The starting design is an antibody Fv modelled against ferrous iron transport protein A from Eubacteriales. All structures here are predictions, and every verdict on binding is calculated from their interfaces rather than measured.

Target: MKGIYIPLNRVKTGQTCIVQELNATGPERRRMLDLGFIKDTEVKVMRRSPLGDPTAYFIRNTIIALRKEEASKILVKVNS

Starting design: VH: EVQLQESGAELMKPGASVKISCKATGYTFTSYNIEWIKQRPGHSLEWIGEIRPKTGKTYYNEKVKGKVTFTADASSNTAYMQLSSLTSEDSAVYYCARELSVMDYWGQGTTLTVSS VL: DIELTQSPATLSVTPGDSVSLSCRASQSEVDVPHWYQQKSHESPRLLIKYTDERESGIPSRFSGSGSGTDFTLSINSVETEDFGVYFCQQSGPNTTTFGGGTKLDIK

A model of the two together, with the target as the first chain:
Amino acid sequence: MKGIYIPLNRVKTGQTCIVQELNATGPERRRMLDLGFIKDTEVKVMRRSPLGDPTAYFIRNTIIALRKEEASKILVKVNS
Amino acid sequence: EVQLQESGAELMKPGASVKISCKATGYTFTSYNIEWIKQRPGHSLEWIGEIRPKTGKTYYNEKVKGKVTFTADASSNTAYMQLSSLTSEDSAVYYCARELSVMDYWGQGTTLTVSS
Amino acid sequence: DIELTQSPATLSVTPGDSVSLSCRASQSEVDVPHWYQQKSHESPRLLIKYTDERESGIPSRFSGSGSGTDFTLSINSVETEDFGVYFCQQSGPNTTTFGGGTKLDIK
């Protein structure tokens, strides 16, 4: 099964996905890797703020808030 | 500048094999997948499959199982598609496209003509 | 696997007309369609990604919309350079699927 790849910001609230690739560079890439956005890591989309951005993500037993621009650089595979 | 350069047109006889190349420049080759797409004259685009150069994994449309083989050479930034046991149904233009979630850059196409 | 049905198959228009091209998916998926333009004797070109995001360099007369299984590419005030075939595309878990295409022809 090859899977479906989409940017993290397009995964619906409540769904779970697996990190496949990180399309960030430089210090931003380093930071995302340090936060745990590493290939094969599970992420759950928790909820959006009342203004629609940022979104809270559950990764490695912690909650990380990412803005749409940041999340769009994280490509994930969604299991059906 | 991102560019995918495909090999030149091929004229082949039935039963032969052919290998089409797709040379990538202007980006990190192993960071993107390579999709292969077939288009017969007057027909739509047909997905053949995908190779993931980072891992070497391949995925094929079930309709082409046993006919097509993908390889990739990271040292030359080149993906390959081999077609075997050619028939007239294989006459088409073959495209490569780079893909990470969407096919944003396409090769110029390789025309394959299989004629007796 | 997803089937994508594009309609109409051919659309004949005069430059300056505005048009809408339909793409229907046989089922809803977490991914959404993308749109490509193919002019005569050229390779496909990405126009719209993720249903409604215009690719860099694509004129603003092109726009995309839709949700669920019904998707639309709109071209406001067609120009002569816009004639060609338009394809929608969507990935499923095992395969990638293209629609049959809509040919935009000069009337």

Numbering runs sequentially along each chain. Heavy-chain Trp47, Glu50, Arg52 and Tyr59 gather around the target's Lys2, while light-chain Pro93 pairs with the backbone of that same N-terminal segment. Light-chain Val30 and Asp31 lie against the target's Ile4, Ile6 and Val78, and light-chain Tyr50 and Glu53 meet its helical Arg10. Heavy-chain Lys54, Leu100 and Ser101 reach the target strands bearing Tyr5, Glu21 and Leu75. This is the first baseline.

Light-chain Glu29 in CDR-L1 grazes the target's Ile4, and Tyr50 in CDR-L2 rests on its Pro7 and Arg10. Is a design changing both glutamate 29 and tyrosine 50 to methionine worth pursuing?

No, it is predicted to bind far worse, and no reliable pose emerges. Flexible methionine may be a poor substitute for a flat ring against proline and arginine, though either substitution could be responsible.

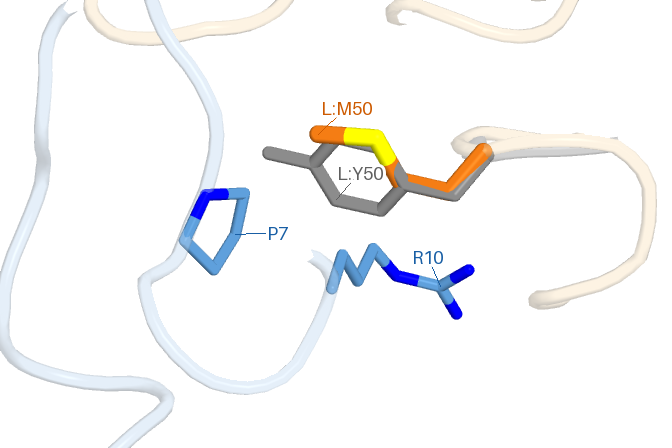
Light-chain tyrosine 50 to methionine is overlaid on the earlier pose, with the old side chain gray, the new one orange and target Pro7 and Arg10 blue. Here and below, any dashes link polar atoms that lie close in one sampled model; the discussion ignores those that don't recur across predictions.

Light-chain Val30 in CDR-L1 contacts the target's Val78. Is a design with light-chain valine 30 to leucine and tyrosine 50 to phenylalanine predicted to be the better binder?

No, it is predicted to be worse, and its placement is uncertain. Both substitutions are conservative, so the missing hydroxyl or the longer aliphatic side chain may disturb a close fit.

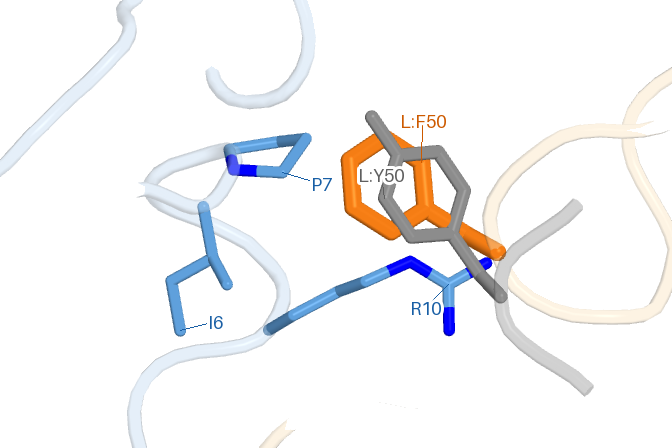
Light-chain tyrosine 50 to phenylalanine appears with target Ile6, Pro7 and Arg10.

Heavy-chain Tyr59 in CDR-H2 lies against the target's Lys2. Would swapping the baseline for a design with heavy-chain tyrosine 59 to isoleucine and light-chain valine 30 to isoleucine improve our hit?

No, the prediction is a large setback, with no dependable pose. The lysine may need a broad aromatic face, or light-chain position 30 may resist extra bulk.

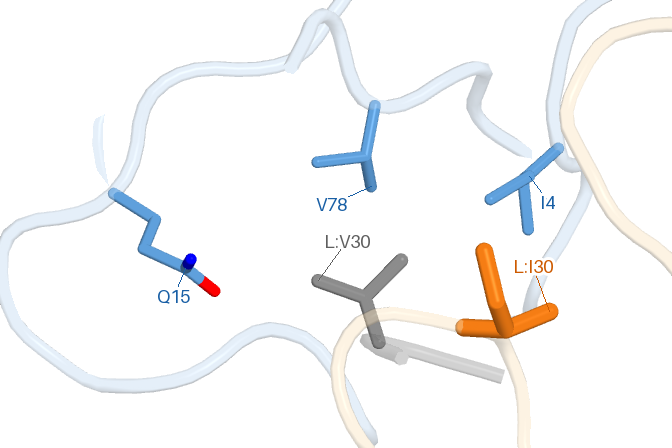
Light-chain valine 30 to isoleucine is overlaid on the earlier pose near target Ile4, Gln15 and Val78.

Heavy-chain Arg52 in CDR-H2 hydrogen-bonds to the target's Tyr5 and Lys2 backbone, while sitting near that lysine's positive charge. If heavy-chain arginine 52 to tryptophan and light-chain tyrosine 50 to arginine were the only differences, would binding remain the same?

No, predicted binding falls sharply, and the complex cannot be placed with confidence. Tryptophan probably cannot reproduce arginine's hydrogen bonds, and the new arginine may repel the target's Arg10.

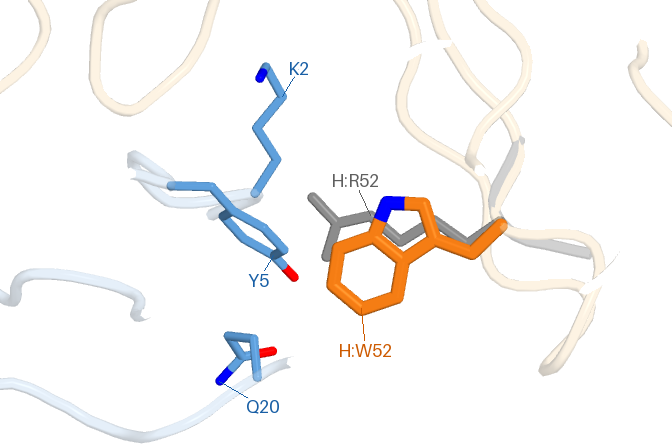
Heavy-chain arginine 52 to tryptophan is superimposed on the earlier pose with target Lys2, Tyr5 and Gln20.

Light-chain Glu53 in CDR-L2 forms a salt bridge with the target's Arg10. If we introduce light-chain glutamate 53 to arginine and heavy-chain arginine 52 to phenylalanine, should we expect improvement?

No, expect a steep decline. There is no trustworthy pose, but each substitution has a plausible cost: one turns attraction into repulsion, and the other removes hydrogen-bond donors.

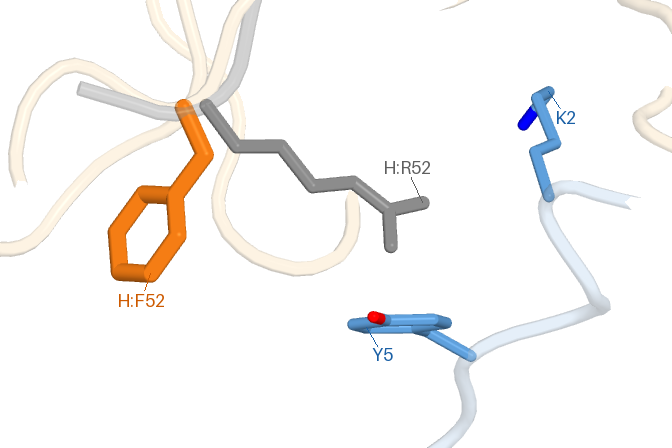
Heavy-chain arginine 52 to phenylalanine is overlaid on the earlier pose beside target Lys2 and Tyr5.

Light-chain Pro93 in CDR-L3 touches the target's Met1 and Ile4 and makes backbone hydrogen bonds with its Lys2 and Gly3. Is light-chain proline 93 to valine, together with tyrosine 50 to leucine, worth pursuing?

No, modelled binding is much weaker and the pose is unresolved. Replacing Tyr50 recurs among the losses, which casts suspicion on the leucine without proving the case.

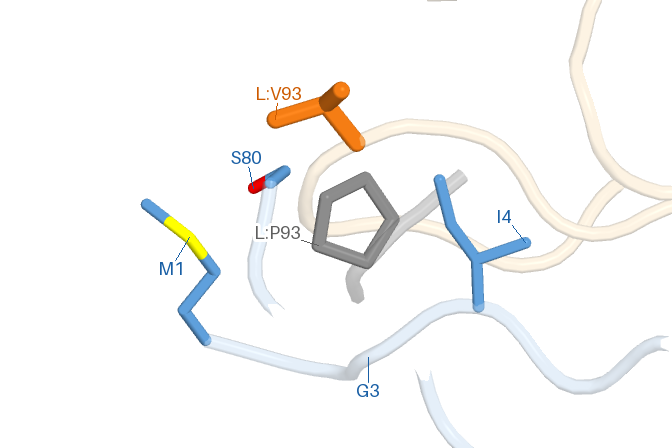
Light-chain proline 93 to valine appears with target Met1, Gly3, Ile4 and Ser80.

Light-chain Gly92 in CDR-L3 only brushes the target's Lys2, Gly3 and Ile4. Is glycine 92 to glutamate predicted to give the better binder?

No, it is predicted to be far worse, with no convincing pose. This substitution acts alone, suggesting that the loop needs glycine's small size or backbone freedom.

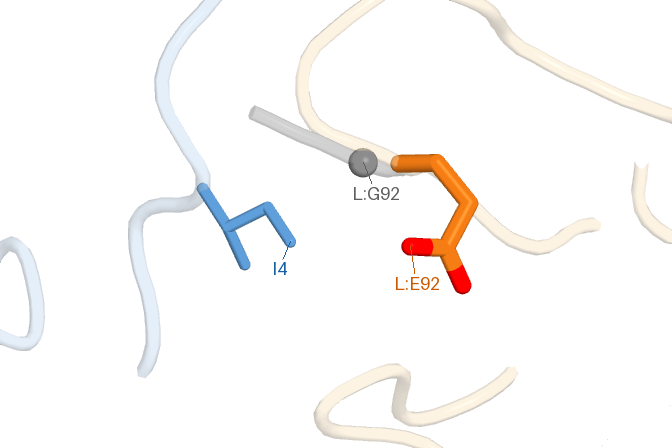
Light-chain glycine 92 to glutamate is shown beside target Ile4.

Heavy-chain Tyr32 in CDR-H1 skims the target's Asn23, and light-chain Asn94 in CDR-L3 skims its Met1 and Lys2. Would adopting tyrosine 32 to valine and asparagine 94 to phenylalanine improve our hit?

No, it is a large computed setback, and the placement becomes unreliable. Such faint original contacts do not explain the loss.

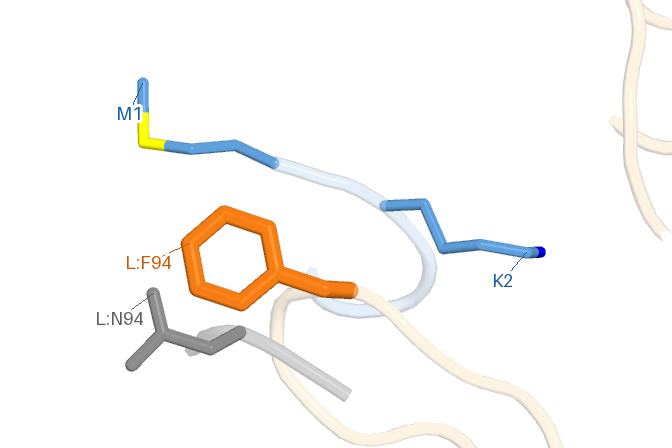
Light-chain asparagine 94 to phenylalanine appears with target Met1 and Lys2.

Light-chain Ser91, also in CDR-L3, lightly touches the target's Lys2 and Ile4. If light-chain serine 91 to proline and asparagine 94 to aspartate were the only differences, would binding remain the same?

No, it is predicted to increase, and this design becomes the baseline. Pro91 settles against the target's Ile4, while Asp94 stays peripheral. Light-chain Asp31 trades its contact with target Ile6 for a salt bridge to target Lys12. Light-chain Val30 leaves target Val78, and heavy-chain Ser101 loses its hydrogen bond to the target's Tyr5 backbone. Proline may stiffen the loop, and aspartate may suit the nearby lysine, but their effects cannot be separated.

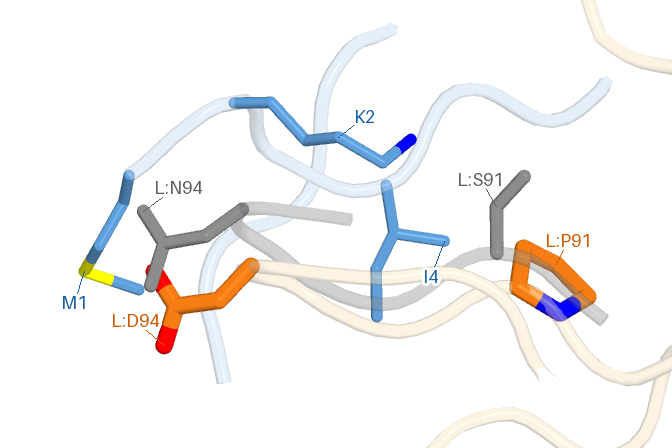
Light-chain serine 91 to proline and asparagine 94 to aspartate appear with target Met1, Lys2 and Ile4.

Heavy-chain Arg52 still holds the target's Lys2 and Tyr5, and light-chain Tyr50 now adds a backbone hydrogen bond with its Arg10. Should we expect improvement from arginine 52 to tryptophan with tyrosine 50 to glutamate?

No, expect a severe decline, with no credible pose. Any attraction between glutamate and the target's Arg10 apparently fails to offset replacing two well-connected residues.

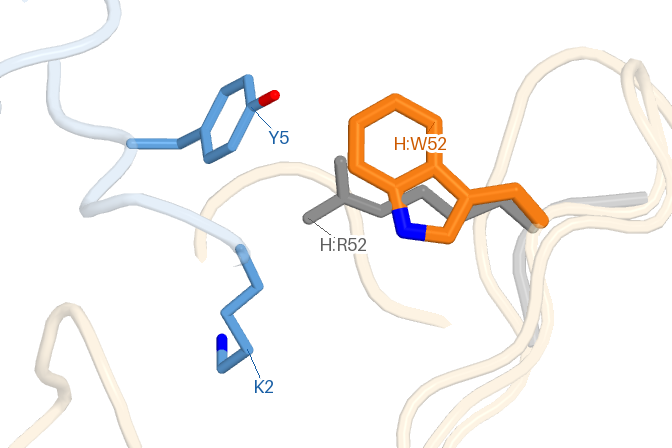
Heavy-chain arginine 52 to tryptophan is overlaid on the earlier pose near target Lys2 and Tyr5.

Light-chain Val32 in CDR-L1 rests against the target's Ile6 and Arg10, and light-chain Pro91 against its Ile4. Is valine 32 to isoleucine with proline 91 to serine worth pursuing?

No, it is predicted to bind far worse. Both positions keep only glancing contacts, and the salt bridge to target Lys12 disappears, although heavy-chain Ser101 regains its hydrogen bond. This partly reverses the earlier rearrangement, pointing to the lost proline without isolating it.

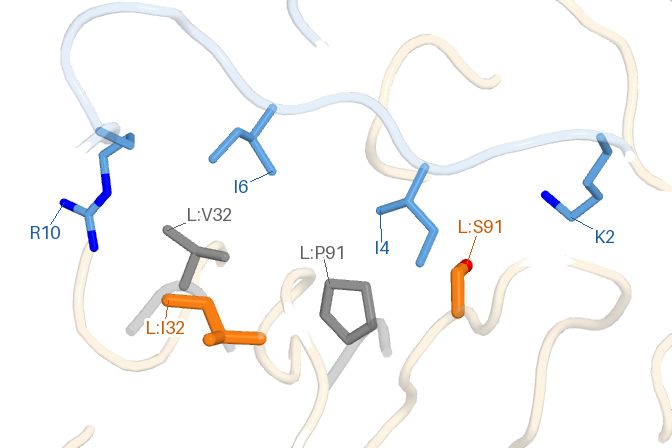
Light-chain valine 32 to isoleucine and proline 91 to serine appear with target Lys2, Ile4, Ile6 and Arg10.

In the baseline, light-chain Val30 covers the target's Ile4 and Ile6, sharing the latter with light-chain Val32. Is valine 30 to methionine with valine 32 to threonine predicted to bind better?

No, it is predicted to be worse. Met30 contacts target Ile6 and Val78, while Thr32 scarcely reaches Ile6. Light-chain Asp31 loses its salt bridge, and light-chain Pro91 its contact with target Ile4. A longer side chain may displace the loop, and polar threonine may suit this hydrophobic patch poorly.

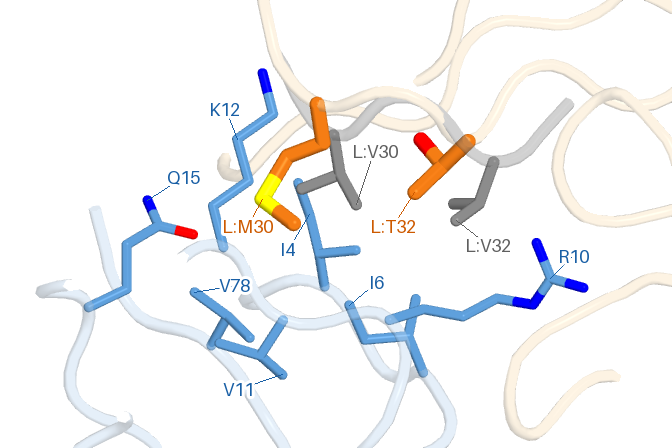
Light-chain valine 30 to methionine and valine 32 to threonine appear with target residues including Ile4, Ile6, Lys12 and Val78.

Light-chain Glu53 still pairs with the target's Arg10, and light-chain Pro93 with its N-terminus. Would swapping in glutamate 53 to aspartate and proline 93 to valine improve our hit?

No, the prediction is a lateral change, so the baseline stays. The shorter Asp53 loses the salt bridge. Val93 keeps proline's contacts, including the backbone hydrogen bonds, and adds target Asn79 and Ser80. The gain and loss may cancel, or both may be minor.

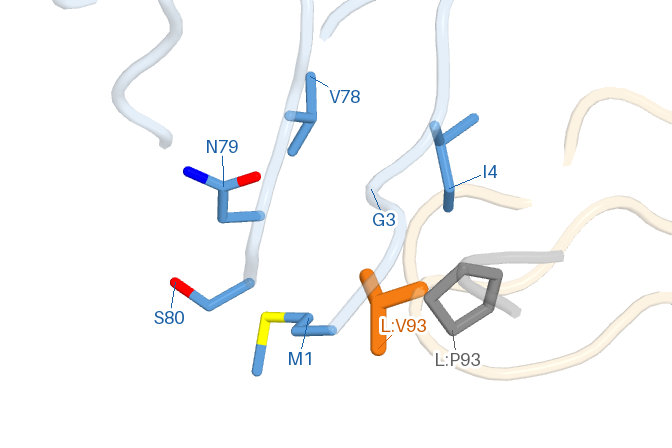
Light-chain proline 93 to valine appears with target Met1, Gly3, Ile4, Val78, Asn79 and Ser80.

Light-chain Glu29 now grazes the target's Lys12 and Ser80. If glutamate 29 to leucine were the only difference, would binding remain the same?

No, computed binding drops greatly, and no reliable pose remains. The sparse contacts do not account for this, though longer-range attraction to the lysine might. The earlier methionine here also removed the charge.

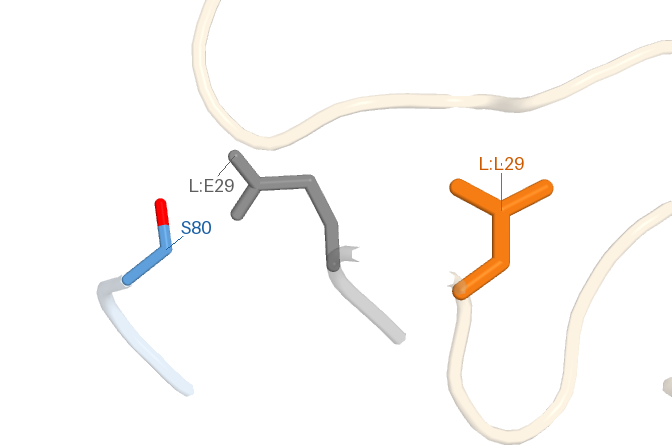
Light-chain glutamate 29 to leucine is superimposed on the earlier pose beside target Ser80.

Light-chain Tyr50 lies across the target's Pro7 and Arg10. If we introduce tyrosine 50 to lysine alone, should we expect improvement?

No, expect a large decline, with the pose in doubt. Charge repulsion may contribute, but designs with neutral and acidic replacements also lose, suggesting that the site prefers tyrosine itself.

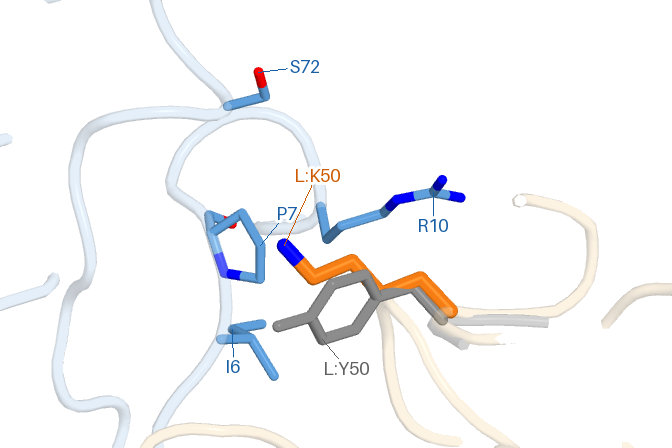
Light-chain tyrosine 50 to lysine is overlaid on the earlier pose with target Ile6, Pro7, Arg10 and Ser72.

Light-chain Pro33 in CDR-L1 makes no lasting contact with the target. Is proline 33 to serine worth pursuing?

Yes, it is predicted to bind better and joins the baseline. Ser33 makes no lasting contact either, so direct interactions do not explain the gain. Releasing proline's backbone constraint may help its neighbours settle.

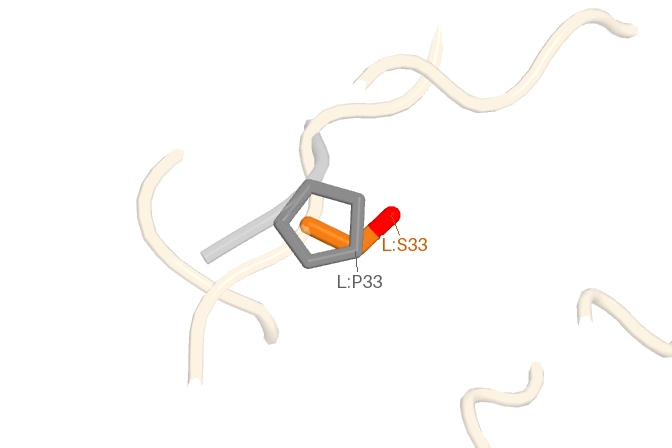
Light-chain proline 33 to serine is shown with no target residue near enough to draw.

Heavy-chain Asn33 in CDR-H1 has no consistent target contact, and light-chain Val32 now leans on the target's Arg10. Is a design with asparagine 33 to phenylalanine and valine 32 to isoleucine predicted to be the better binder?

Yes, it is predicted to be better, and both substitutions are kept. Phe33 meets the target's Tyr5, and Ile32 spans its Ile6 and Arg10. Light-chain Glu29 gains hydrogen bonds with target Lys12 and Asn79, while heavy-chain Glu50 loses its salt bridge to target Lys2. Added hydrophobic contact plausibly helps, though neither substitution earns sole credit. Ile32 also appeared in a losing design that lacked light-chain Pro91, a reminder that a failed pair does not condemn both members.

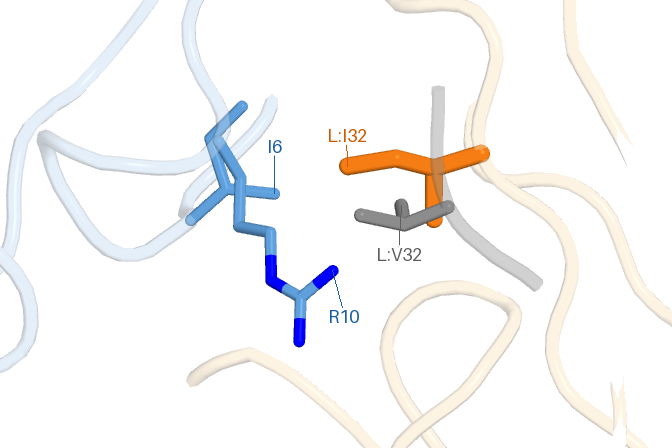
Light-chain valine 32 to isoleucine appears with target Ile6 and Arg10.

This design is the best overall, predicted to bind far better than the start. It carries heavy-chain Phe33 and light-chain Ile32, Ser33, Pro91 and Asp94.

Final design: VH: EVQLQESGAELMKPGASVKISCKATGYTFTSYFIEWIKQRPGHSLEWIGEIRPKTGKTYYNEKVKGKVTFTADASSNTAYMQLSSLTSEDSAVYYCARELSVMDYWGQGTTLTVSS VL: DIELTQSPATLSVTPGDSVSLSCRASQSEVDISHWYQQKSHESPRLLIKYTDERESGIPSRFSGSGSGTDFTLSINSVETEDFGVYFCQQPGPDTTTFGGGTKLDIK

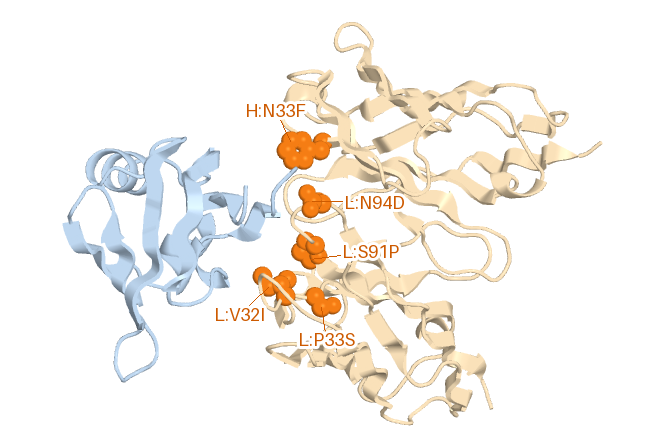
The whole final complex shows the target in pale blue, the binder in pale orange and the substituted side chains as orange spheres.

In this confidently modelled interface, the predictions favor a close grip on the target's N-terminal segment. Heavy-chain Trp47 and Tyr59 offer aromatic faces to target Lys2, heavy-chain Phe33 does so for target Tyr5, and heavy-chain Arg52 hydrogen-bonds to both. In the light chain, the favored loop has proline at 91, glycine at 92 and backbone pairing at 93, which proline or valine can supply. The target's Ile4, Ile6 and Val78 suit branched hydrophobic side chains, provided by light-chain Val30 and Ile32, with serine preferred over proline next door at 33.

The target's basic residues favor acidic partners: light-chain Glu29 and Asp31 near its Lys12, and light-chain Asp52 and Glu53 at its Arg10, alongside the ring of light-chain Tyr50. The clearest things to avoid are lysine at light-chain 50, leucine at light-chain 29 and glutamate at light-chain 92. With less certainty, since the substitutions came in pairs, the predictions also discourage other replacements of light-chain Tyr50, enlarging light-chain Val30, placing a positive charge at light-chain 53, and exchanging heavy-chain Arg52 for an aromatic residue.